# Designing a nanobody against ribonuclease P protein

The target is the ribonuclease P protein component from Clostridia: MPDVAQGLVLMLPERIRLRKSKEFQRVYLDGKAFYGKFITLRVLSRGDLDDTRFGFAPSRKIRRAVDRNLVKRRYREICRKCYPFLKSGYDVVVNIKESAVTATFAELRDDFYGLLKRAGLFLTS

The starting nanobody, numbered sequentially along its chain: DVQLQASGGGSVQAGGSLRLSCVASQNISSDDTMGWYRQVPGSQRERVALINGDTTWIAGSVEGRFTISRDNAKNSIYLQMNNLKPEDSAVYYCRAWSYDDYWGQGTQVTVSS

Structure prediction before any mutation:
Amino acid sequence: MPDVAQGLVLMLPERIRLRKSKEFQRVYLDGKAFYGKFITLRVLSRGDLDDTRFGFAPSRKIRRAVDRNLVKRRYREICRKCYPFLKSGYDVVVNIKESAVTATFAELRDDFYGLLKRAGLFLTS
Amino acid sequence: DVQLQASGGGSVQAGGSLRLSCVASQNISSDDTMGWYRQVPGSQRERVALINGDTTWIAGSVEGRFTISRDNAKNSIYLQMNNLKPEDSAVYYCRAWSYDDYWGQGTQVTVSS
Repeated sequence: MPDVAQGLVLMLPERIRLRKSKEFQRVYLDGKAFYGKFITLRVLSRGDLDDTRFGFAPSRKIRRAVDRNLVKRRYREICRKCYPFLKSGYDVVVNIKESAVTATFAELRDDFYGLLKRAGLFLTS
Repeated sequence: DVQLQASGGGSVQAGGSLRLSCVASQNISSDDTMGWYRQVPGSQRERVALINGDTTWIAGSVEGRFTISRDNAKNSIYLQMNNLKPEDSAVYYCRAWSYDDYWGQGTQVTVSS
């Protein structure tokens, strides 16, 4: 079985996904925005010790479903790789721009990690 | 599936040292994160140490006393615990973030004053 298909199904456990529109709306209302080349990262501190949760929202300008699913899949894998090193207690929305569809995996990863660092989400020693 | 076997726990006096080992049943890529967690009864598991490639993270409460390392040839990670204190007493668990989220069985560490 190709790693891509299996890995995408298992990349980000349900317990760390934002699922409800109310949760997304709170991040949009109260979160702080960090602007990258391929995404906008919106970060809200919940003030608790529970797992940080992620929601991936492709731009409506990405008109083809296969492209929306592709960019979501790529960002979930990138997130899975760094997730253990992230602080707890946040809700994060990743708004994915149209330009992400043609970017390389490394370009998406570097943009995402740079924003997480600027947002202070990586664990400190 | 991947199975993680943690060992090396035991009883030790305060100030002593222990080395925990975690062996994976299959090769785990150096690009995947492995780590150690601990749990005192009635509390949530807490992160103690993480390793991914050459990158490590150590919790502030044990910084300077605990060190995480990996031996890729043996599919193993280690936790060297020096200058142990009674508050380090806990069940220690290893974890791997690969295609799925894997936990080992715990190994008990007991530090007496």

All structures here are computed, and every verdict on binding is a prediction drawn from a modelled interface, not a measurement.

## Near the target's Arg80 and Pro84

The first step gives the binder leucine in place of Thr33 in CDR1 and phenylalanine in place of Trp97 in CDR3. The threonine rests on the target's Pro84 and Phe85, while the tryptophan lies against Tyr83 and Pro84 and hydrogen-bonds through its backbone to Arg80. The pair is predicted to destabilize the complex severely, so the starting design remains the incumbent, the best so far. No reliable pose emerges to show which substitution is responsible.

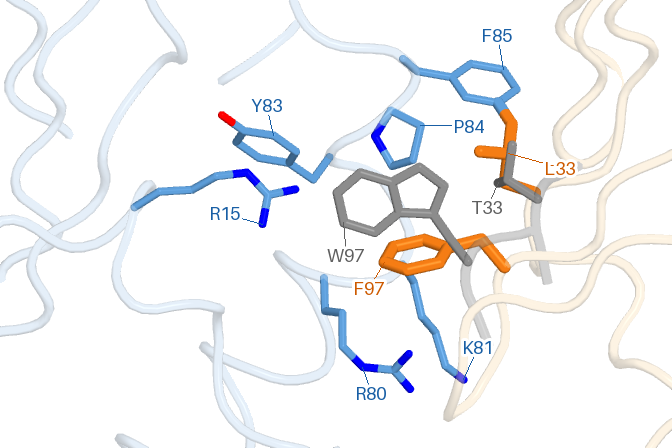
Leucine in place of Thr33 and phenylalanine in place of Trp97 near the target's Arg80, Tyr83, Pro84 and Phe85, with old side chains gray, new ones orange and target residues blue. Each close-up shows one of several predicted models, with close polar atoms joined by dashes; the description keeps to bonds found in a majority of the models.

Step 2 puts isoleucine in place of Leu50, phenylalanine in place of Arg95, valine in place of Ser98 and leucine in place of Tyr99. On the target, Leu50 covers Pro84 and Phe85, Arg95 sits near the like-charged Arg15, the Ser98 backbone bonds to Arg80, and Tyr99 grazes Gly7, Leu10 and Arg80. Predicted binding is much weaker, and the set is dropped. The model cannot place this binder with confidence, leaving the cause open.

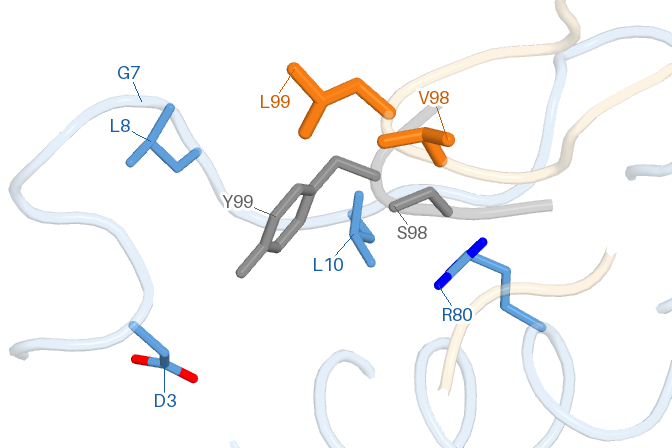
Valine in place of Ser98 and leucine in place of Tyr99, with the target's Gly7, Leu10 and Arg80.

Step 3 repeats isoleucine in place of Leu50 and valine in place of Ser98, adding lysine in place of Tyr99 and alanine in place of Thr33, the neighbor of the target's Pro84 and Phe85. Predicted stability is about unchanged, and the incumbent stays. In a shifted pose, Ile50 reaches both target rings, Ala33 reaches only Pro84, and Val98 and Lys99 make glancing contact. The repeated substitutions are tolerable in this company, which casts suspicion on the other two in step 2.

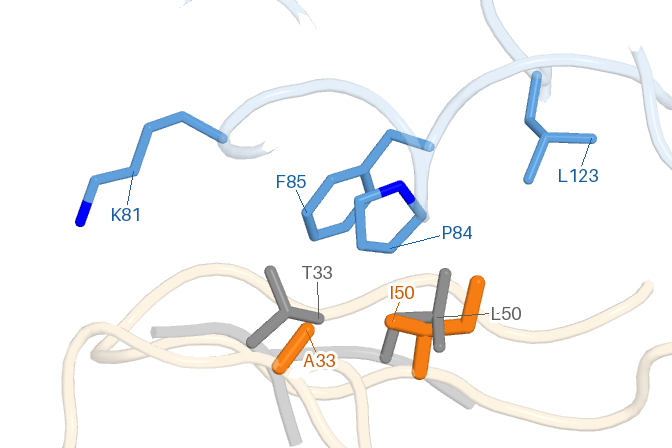
Isoleucine in place of Leu50 and alanine in place of Thr33, beside the target's Pro84 and Phe85.

## The target's N-terminal segment and the Pro84–Phe85 patch

Step 4 tries tryptophan in place of Tyr99, which only brushes the target's Gly7, Leu10 and Arg80. This is predicted to strengthen binding, and the variant becomes the incumbent. Trp99 packs against the target's Leu10, probably because its larger ring system reaches nonpolar surface that tyrosine leaves mostly uncovered.

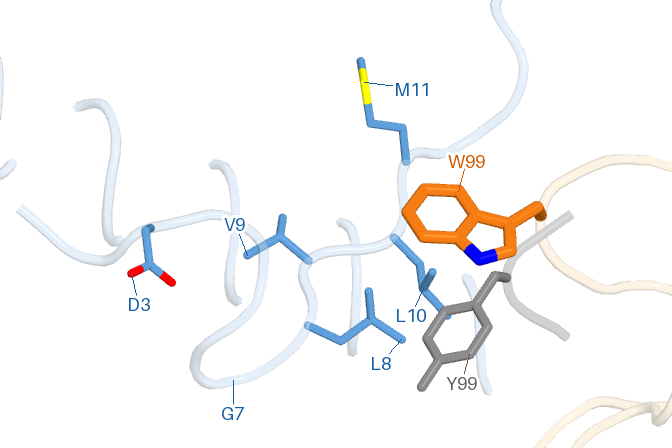
Tryptophan in place of Tyr99, alongside the target's Gly7 to Met11.

Step 5 combines tyrosine in place of Asp31, glutamate in place of Thr33, phenylalanine in place of Leu50 and valine in place of Thr56. Asp31 and Thr56 skim the target's Lys81 and Phe85 respectively, while Thr33 and Leu50 share its Pro84–Phe85 patch. The combination is predicted to destabilize the complex greatly and is discarded. There is no dependable pose, though a charge and a bulky ring could both sit poorly against that nonpolar patch.

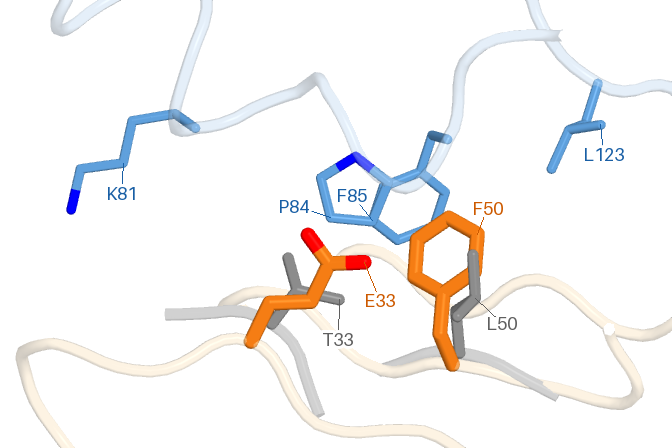
Glutamate in place of Thr33 and phenylalanine in place of Leu50, laid onto the earlier pose near the target's Pro84 and Phe85.

Step 6 places glutamate in place of Arg95, which faces the target's Arg15, and tyrosine in place of Trp97, which now touches the target's Pro13, Ile16, Arg80, Tyr83 and Pro84. The prediction is a steep weakening of binding, so neither is kept. No credible pose is found. Turning repulsion into attraction looks sensible, but Arg95 may have a structural role, or the tyrosine may be to blame.

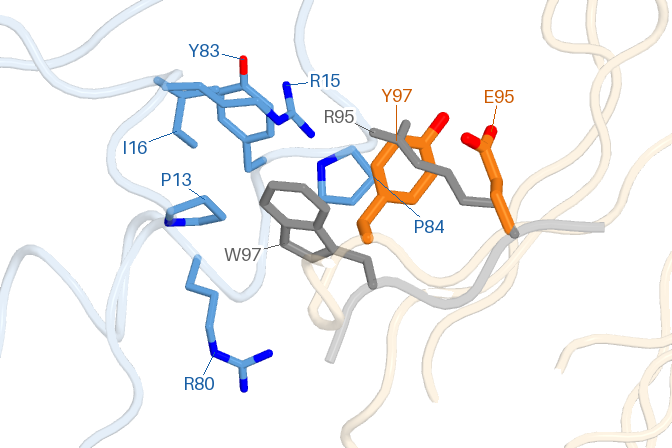
Glutamate in place of Arg95 and tyrosine in place of Trp97, laid onto the earlier pose near the target's Arg15, Tyr83 and Pro84.

## CDR2, CDR3 and the target's helices

Step 7 brings glutamate in place of Asp54, methionine in place of Thr55 and threonine in place of Ser98. Asp54 has no steady partner, Thr55 leans on the target's Phe85, and Ser98 now scarcely meets its Arg80. Together they are predicted to stabilize the complex, and all pass into the new incumbent.

Glu54 forms a salt bridge with the target's Arg109 and a hydrogen bond with Tyr113, Met55 spreads over Cys82, Phe85 and Tyr113, and the Thr98 backbone bonds to Arg80. The longer CDR2 side chains plausibly span a gap, outweighing some lost packing by the binder's Trp97, though no substitution is tested alone.

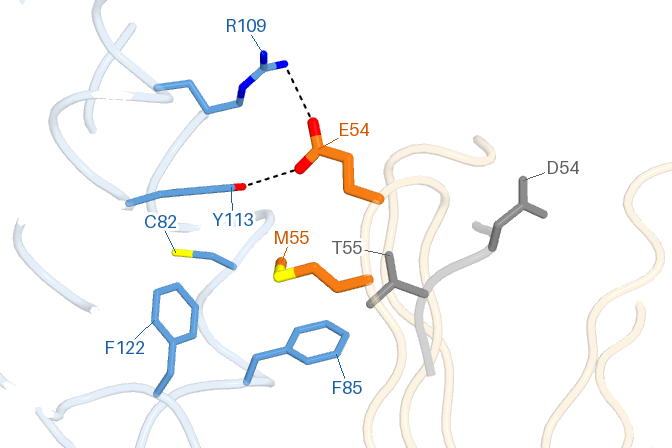
Glutamate in place of Asp54 and methionine in place of Thr55, with the target's Cys82, Phe85, Arg109 and Tyr113.

Step 8 has asparagine in place of Thr33, leucine in place of Thr98, asparagine in place of Asp100 and leucine in place of Asp101. On the target, Thr33 touches Lys81, Pro84 and Phe85, Thr98 bonds to Arg80, Asp100 grazes Val9, and Asp101 forms a salt bridge with Arg15. These are predicted to weaken binding, and the incumbent holds. Asn33 bonds to the target's backbone but leaves Phe85. The salt bridges from Asp101 to the target's Arg15 and from Asp32 to its Arg80 both disappear, which may be the larger cost.

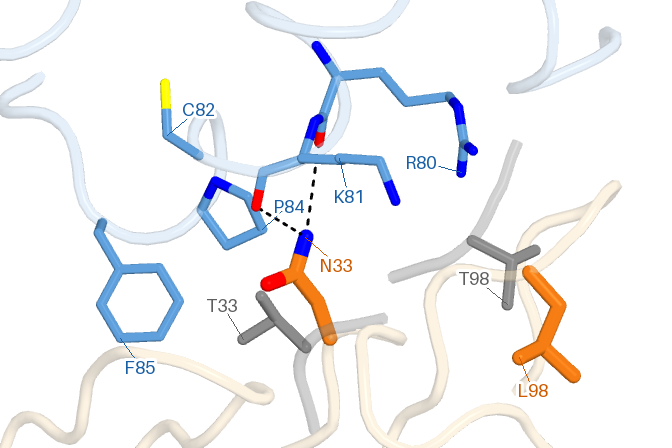
Asparagine in place of Thr33 and leucine in place of Thr98, near the target's Arg80, Lys81, Pro84 and Phe85.

Step 9 introduces lysine in place of Thr56, at the edge of the target's Phe85, and glutamine in place of Trp97, which now packs only on its Pro84. Binding is predicted to strengthen, making this the incumbent. Lys56 remains peripheral and Gln97 keeps the proline contact. The binder's Trp99 gains packing on the target's Arg76, while Thr33 and Thr98 each lose a hydrogen bond. A slimmer residue 97 may let the loop settle differently, but the lysine could also contribute.

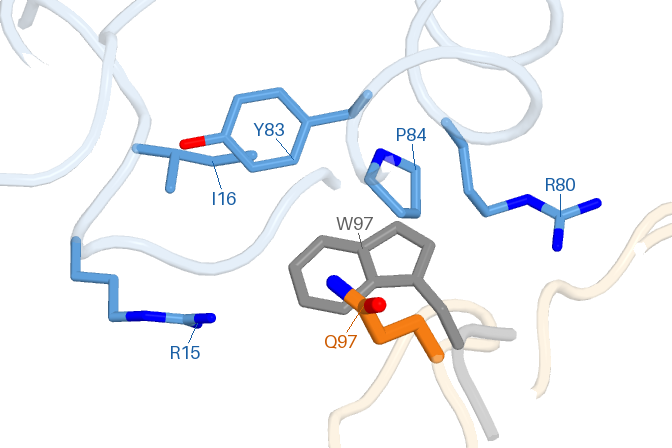
Glutamine in place of Trp97, with the target's Arg80, Tyr83 and Pro84.

## CDR2 and the edge of the interface

Step 10 tests valine in place of Ile58, which barely reaches the target's Ser125. Predicted binding hardly moves, and the incumbent is retained. Valine makes the same faint contact, so the missing methyl group seems to matter little here.

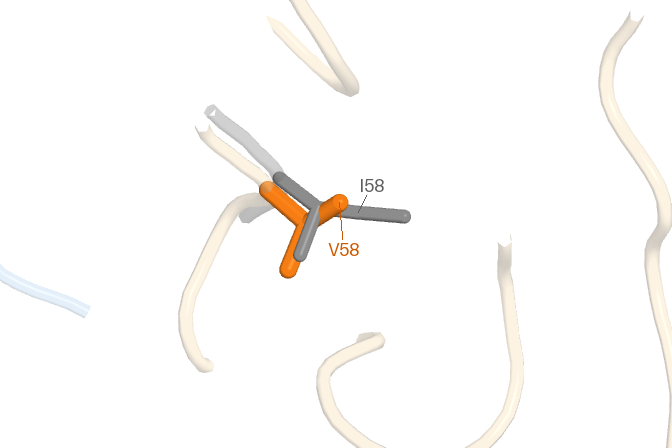
Valine in place of Ile58, with no target residue close enough to draw.

Step 11 tests valine in place of Leu50, which lies across the target's Pro84 and Phe85. This single substitution is predicted to destabilize the complex sharply and is rejected. Val50 still meets Phe85 but loses Pro84. Isoleucine reached both in step 3, so valine is probably too short to fill this central space.

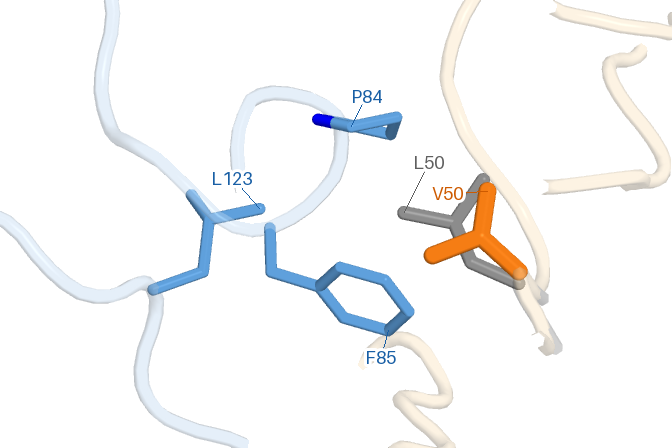
Valine in place of Leu50, facing the target's Pro84, Phe85 and Leu123.

Step 12 combines leucine in place of Ile28, asparagine in place of Gly53, valine in place of Ile58 and asparagine in place of Asp100. Only Ile58 has even a marginal contact, with the target's Ser125. The set is predicted to stabilize the complex and is adopted as the incumbent. The new residues add no contacts, so the interface offers no direct explanation for the gain.

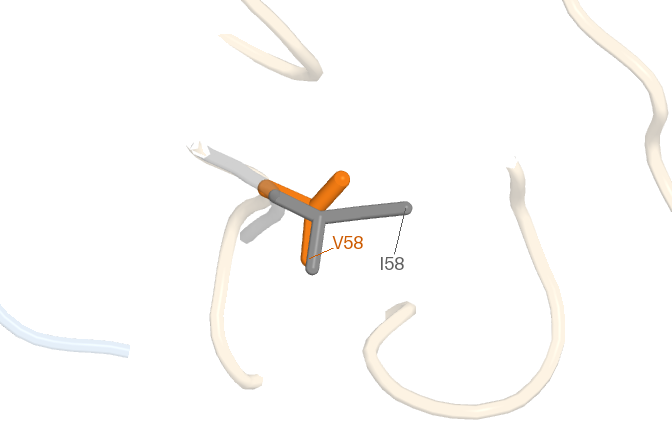
Valine in place of Ile58, again with no target residue within drawing range.

## Around the target's Arg15 and Arg80 to Phe85

Step 13 uses glycine in place of Asp32, tyrosine in place of Asn52, isoleucine in place of Asn100 and glycine in place of Tyr102. Asp32 pairs with the target's Arg80, Asn52 bonds to its Lys81 backbone and touches Phe85, and the other two have no stable contact. Predicted binding weakens greatly, and the incumbent stands. Tyr52 packs on the target's Lys81, Phe85 and Tyr113, but the pose shifts, Gly32 cannot form the salt bridge, and Glu54 loses its bonds to the target's Arg109 and Tyr113. The added packing apparently cannot replace these polar links.

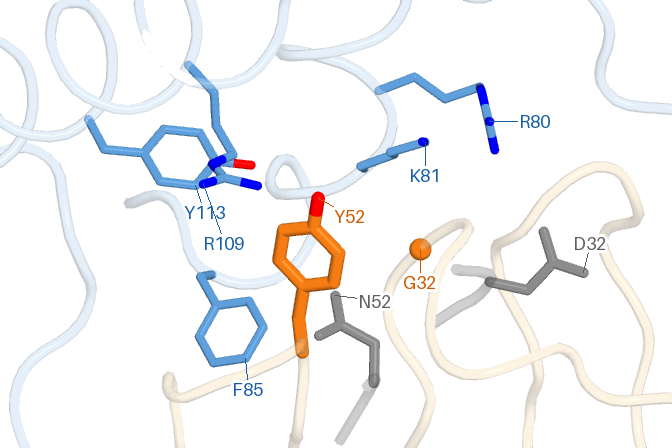
Glycine in place of Asp32 and tyrosine in place of Asn52, with the target's Arg80, Lys81, Phe85 and Tyr113.

Step 14 takes tyrosine in place of Asp32, glutamine in place of Trp57 and tyrosine in place of Arg95. On the target, Asp32 pairs with Arg80, Arg95 lies near Arg15, and Trp57 covers Phe85 and Leu123 while bonding to the Thr124 backbone. A large destabilization is predicted, and nothing is carried forward. Tyr32 trades the salt bridge for packing, Gln57 loses the backbone bond, and Tyr95 just grazes the target's Pro84. Any of these could contribute.

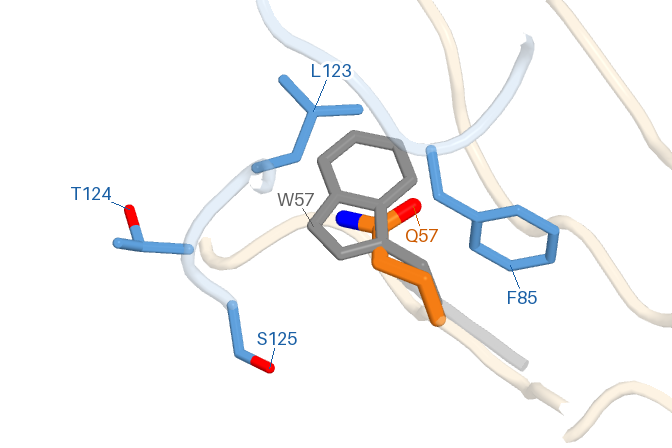
Glutamine in place of Trp57, beside the target's Phe85, Leu123 and Thr124.

Step 15 sets phenylalanine in place of Thr33 and tryptophan in place of Leu50, both on the target's Pro84 and Phe85, with valine in place of Met55, which spans its Cys82, Phe85 and Tyr113. The trio is predicted to weaken binding drastically and is set aside. No trustworthy pose results, but two large rings may overcrowd a patch that is already covered.

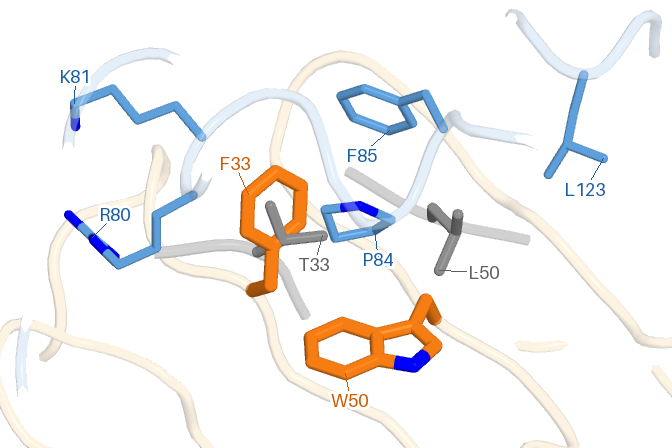
Phenylalanine in place of Thr33 and tryptophan in place of Leu50, near the target's Pro84 and Phe85.

Step 16 pairs phenylalanine in place of Thr98, now barely touching the target's Arg80, with asparagine in place of Asp101, the partner of its Arg15. The complex is predicted to be far less stable, leaving the incumbent unchanged. Phe98 finds the target's Pro84 and Arg15, but Asn101 makes no lasting contact, and Trp99 moves off the target's Leu10 and Met11 toward Pro13, Ile16 and Tyr83. Both the rearranged loop and the lost salt bridge are plausible causes.

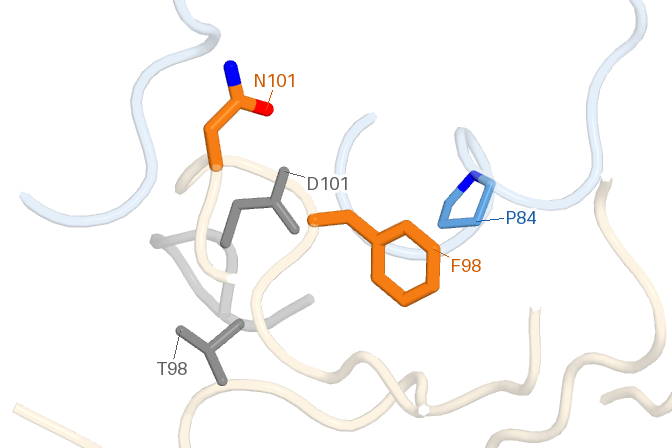
Phenylalanine in place of Thr98 and asparagine in place of Asp101 near the target's Pro84, with the old binder laid onto the new pose.

Step 17 returns to isoleucine in place of Leu50, on the target's Pro84 and Phe85, alongside histidine in place of Asp101, opposite its Arg15. This is predicted to weaken binding substantially, and neither is kept. Ile50 preserves the packing, but His101 offers a hydrogen bond where there was a salt bridge, and the binder's framework Arg47 loses its bonds to the target's Pro84 and Leu86 backbone. Since isoleucine was tolerated in step 3, the lost charge is the likelier cause, though unproven.

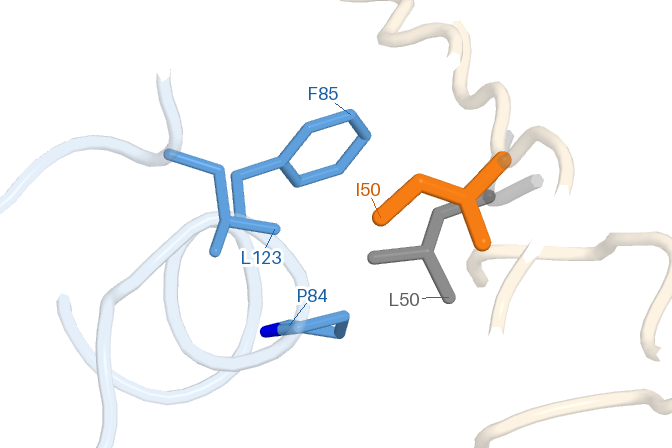
Isoleucine in place of Leu50, against the target's Pro84, Phe85 and Leu123.

Step 18 tries glutamate in place of Gln26, which has no steady target contact, and leucine in place of Thr33, on the target's Pro84 and Phe85. The pair is predicted to destabilize the complex heavily and is dropped. As in step 1, which also carried Leu33, no convincing pose appears, suggesting that leucine is too large for this position.

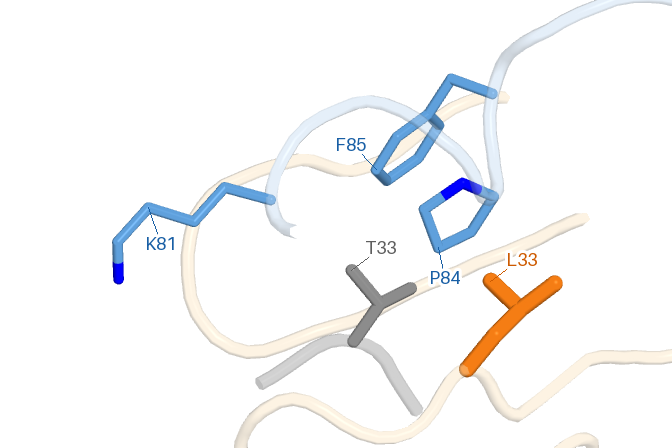
Leucine in place of Thr33, near the target's Lys81, Pro84 and Phe85.

## The whole interface

The best design overall is the incumbent from step 12, carrying the substitutions of steps 4, 7, 9 and 12. Its interface is modelled with confidence, and it is predicted to bind far more strongly than the starting nanobody.

Its sequence is: DVQLQASGGGSVQAGGSLRLSCVASQNLSSDDTMGWYRQVPGSQRERVALINNEMKWVAGSVEGRFTISRDNAKNSIYLQMNNLKPEDSAVYYCRAQTWNDYWGQGTQVTVSS

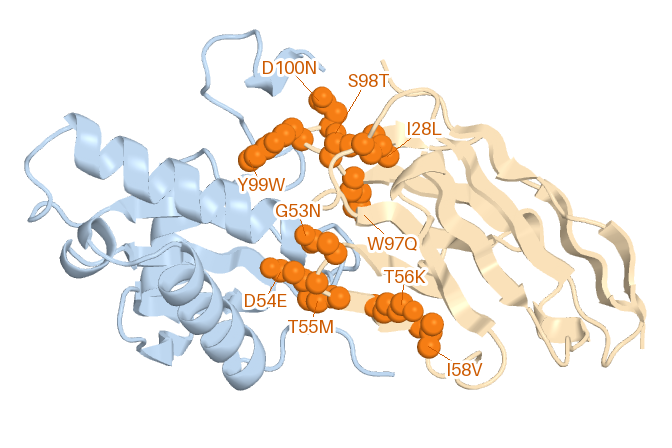
The final complex, with the target pale blue, the binder pale orange and side chains that differ from the start as orange spheres.

The predictions favor a close-fitting cover for the target's Pro84 and Phe85. On the binder, that means a small residue such as threonine at 33, leucine at 50, a long, flexible methionine at 55 and tryptophan at 57, with Arg47 and Asn52 bonding to the target's backbone. In CDR3, glutamine suffices at 97, while tryptophan at 99 packs against the target's Leu10 to Leu12, Arg76, Glu77 and Arg80.

Around this core, they favor acidic side chains facing the target's basic ones: Asp31 with Lys81, Asp32 with Arg80, Glu54 with Lys81 and Arg109, and Asp101 with Arg15.

The clearest thing to avoid is shortening the binder's Leu50 to valine. Predicted binding also falls in every variant that enlarges residue 33, puts an aromatic ring at 50, removes the charge at 32 or 101, or replaces Arg95 despite its like-charged neighbor, although each of those changes came with others.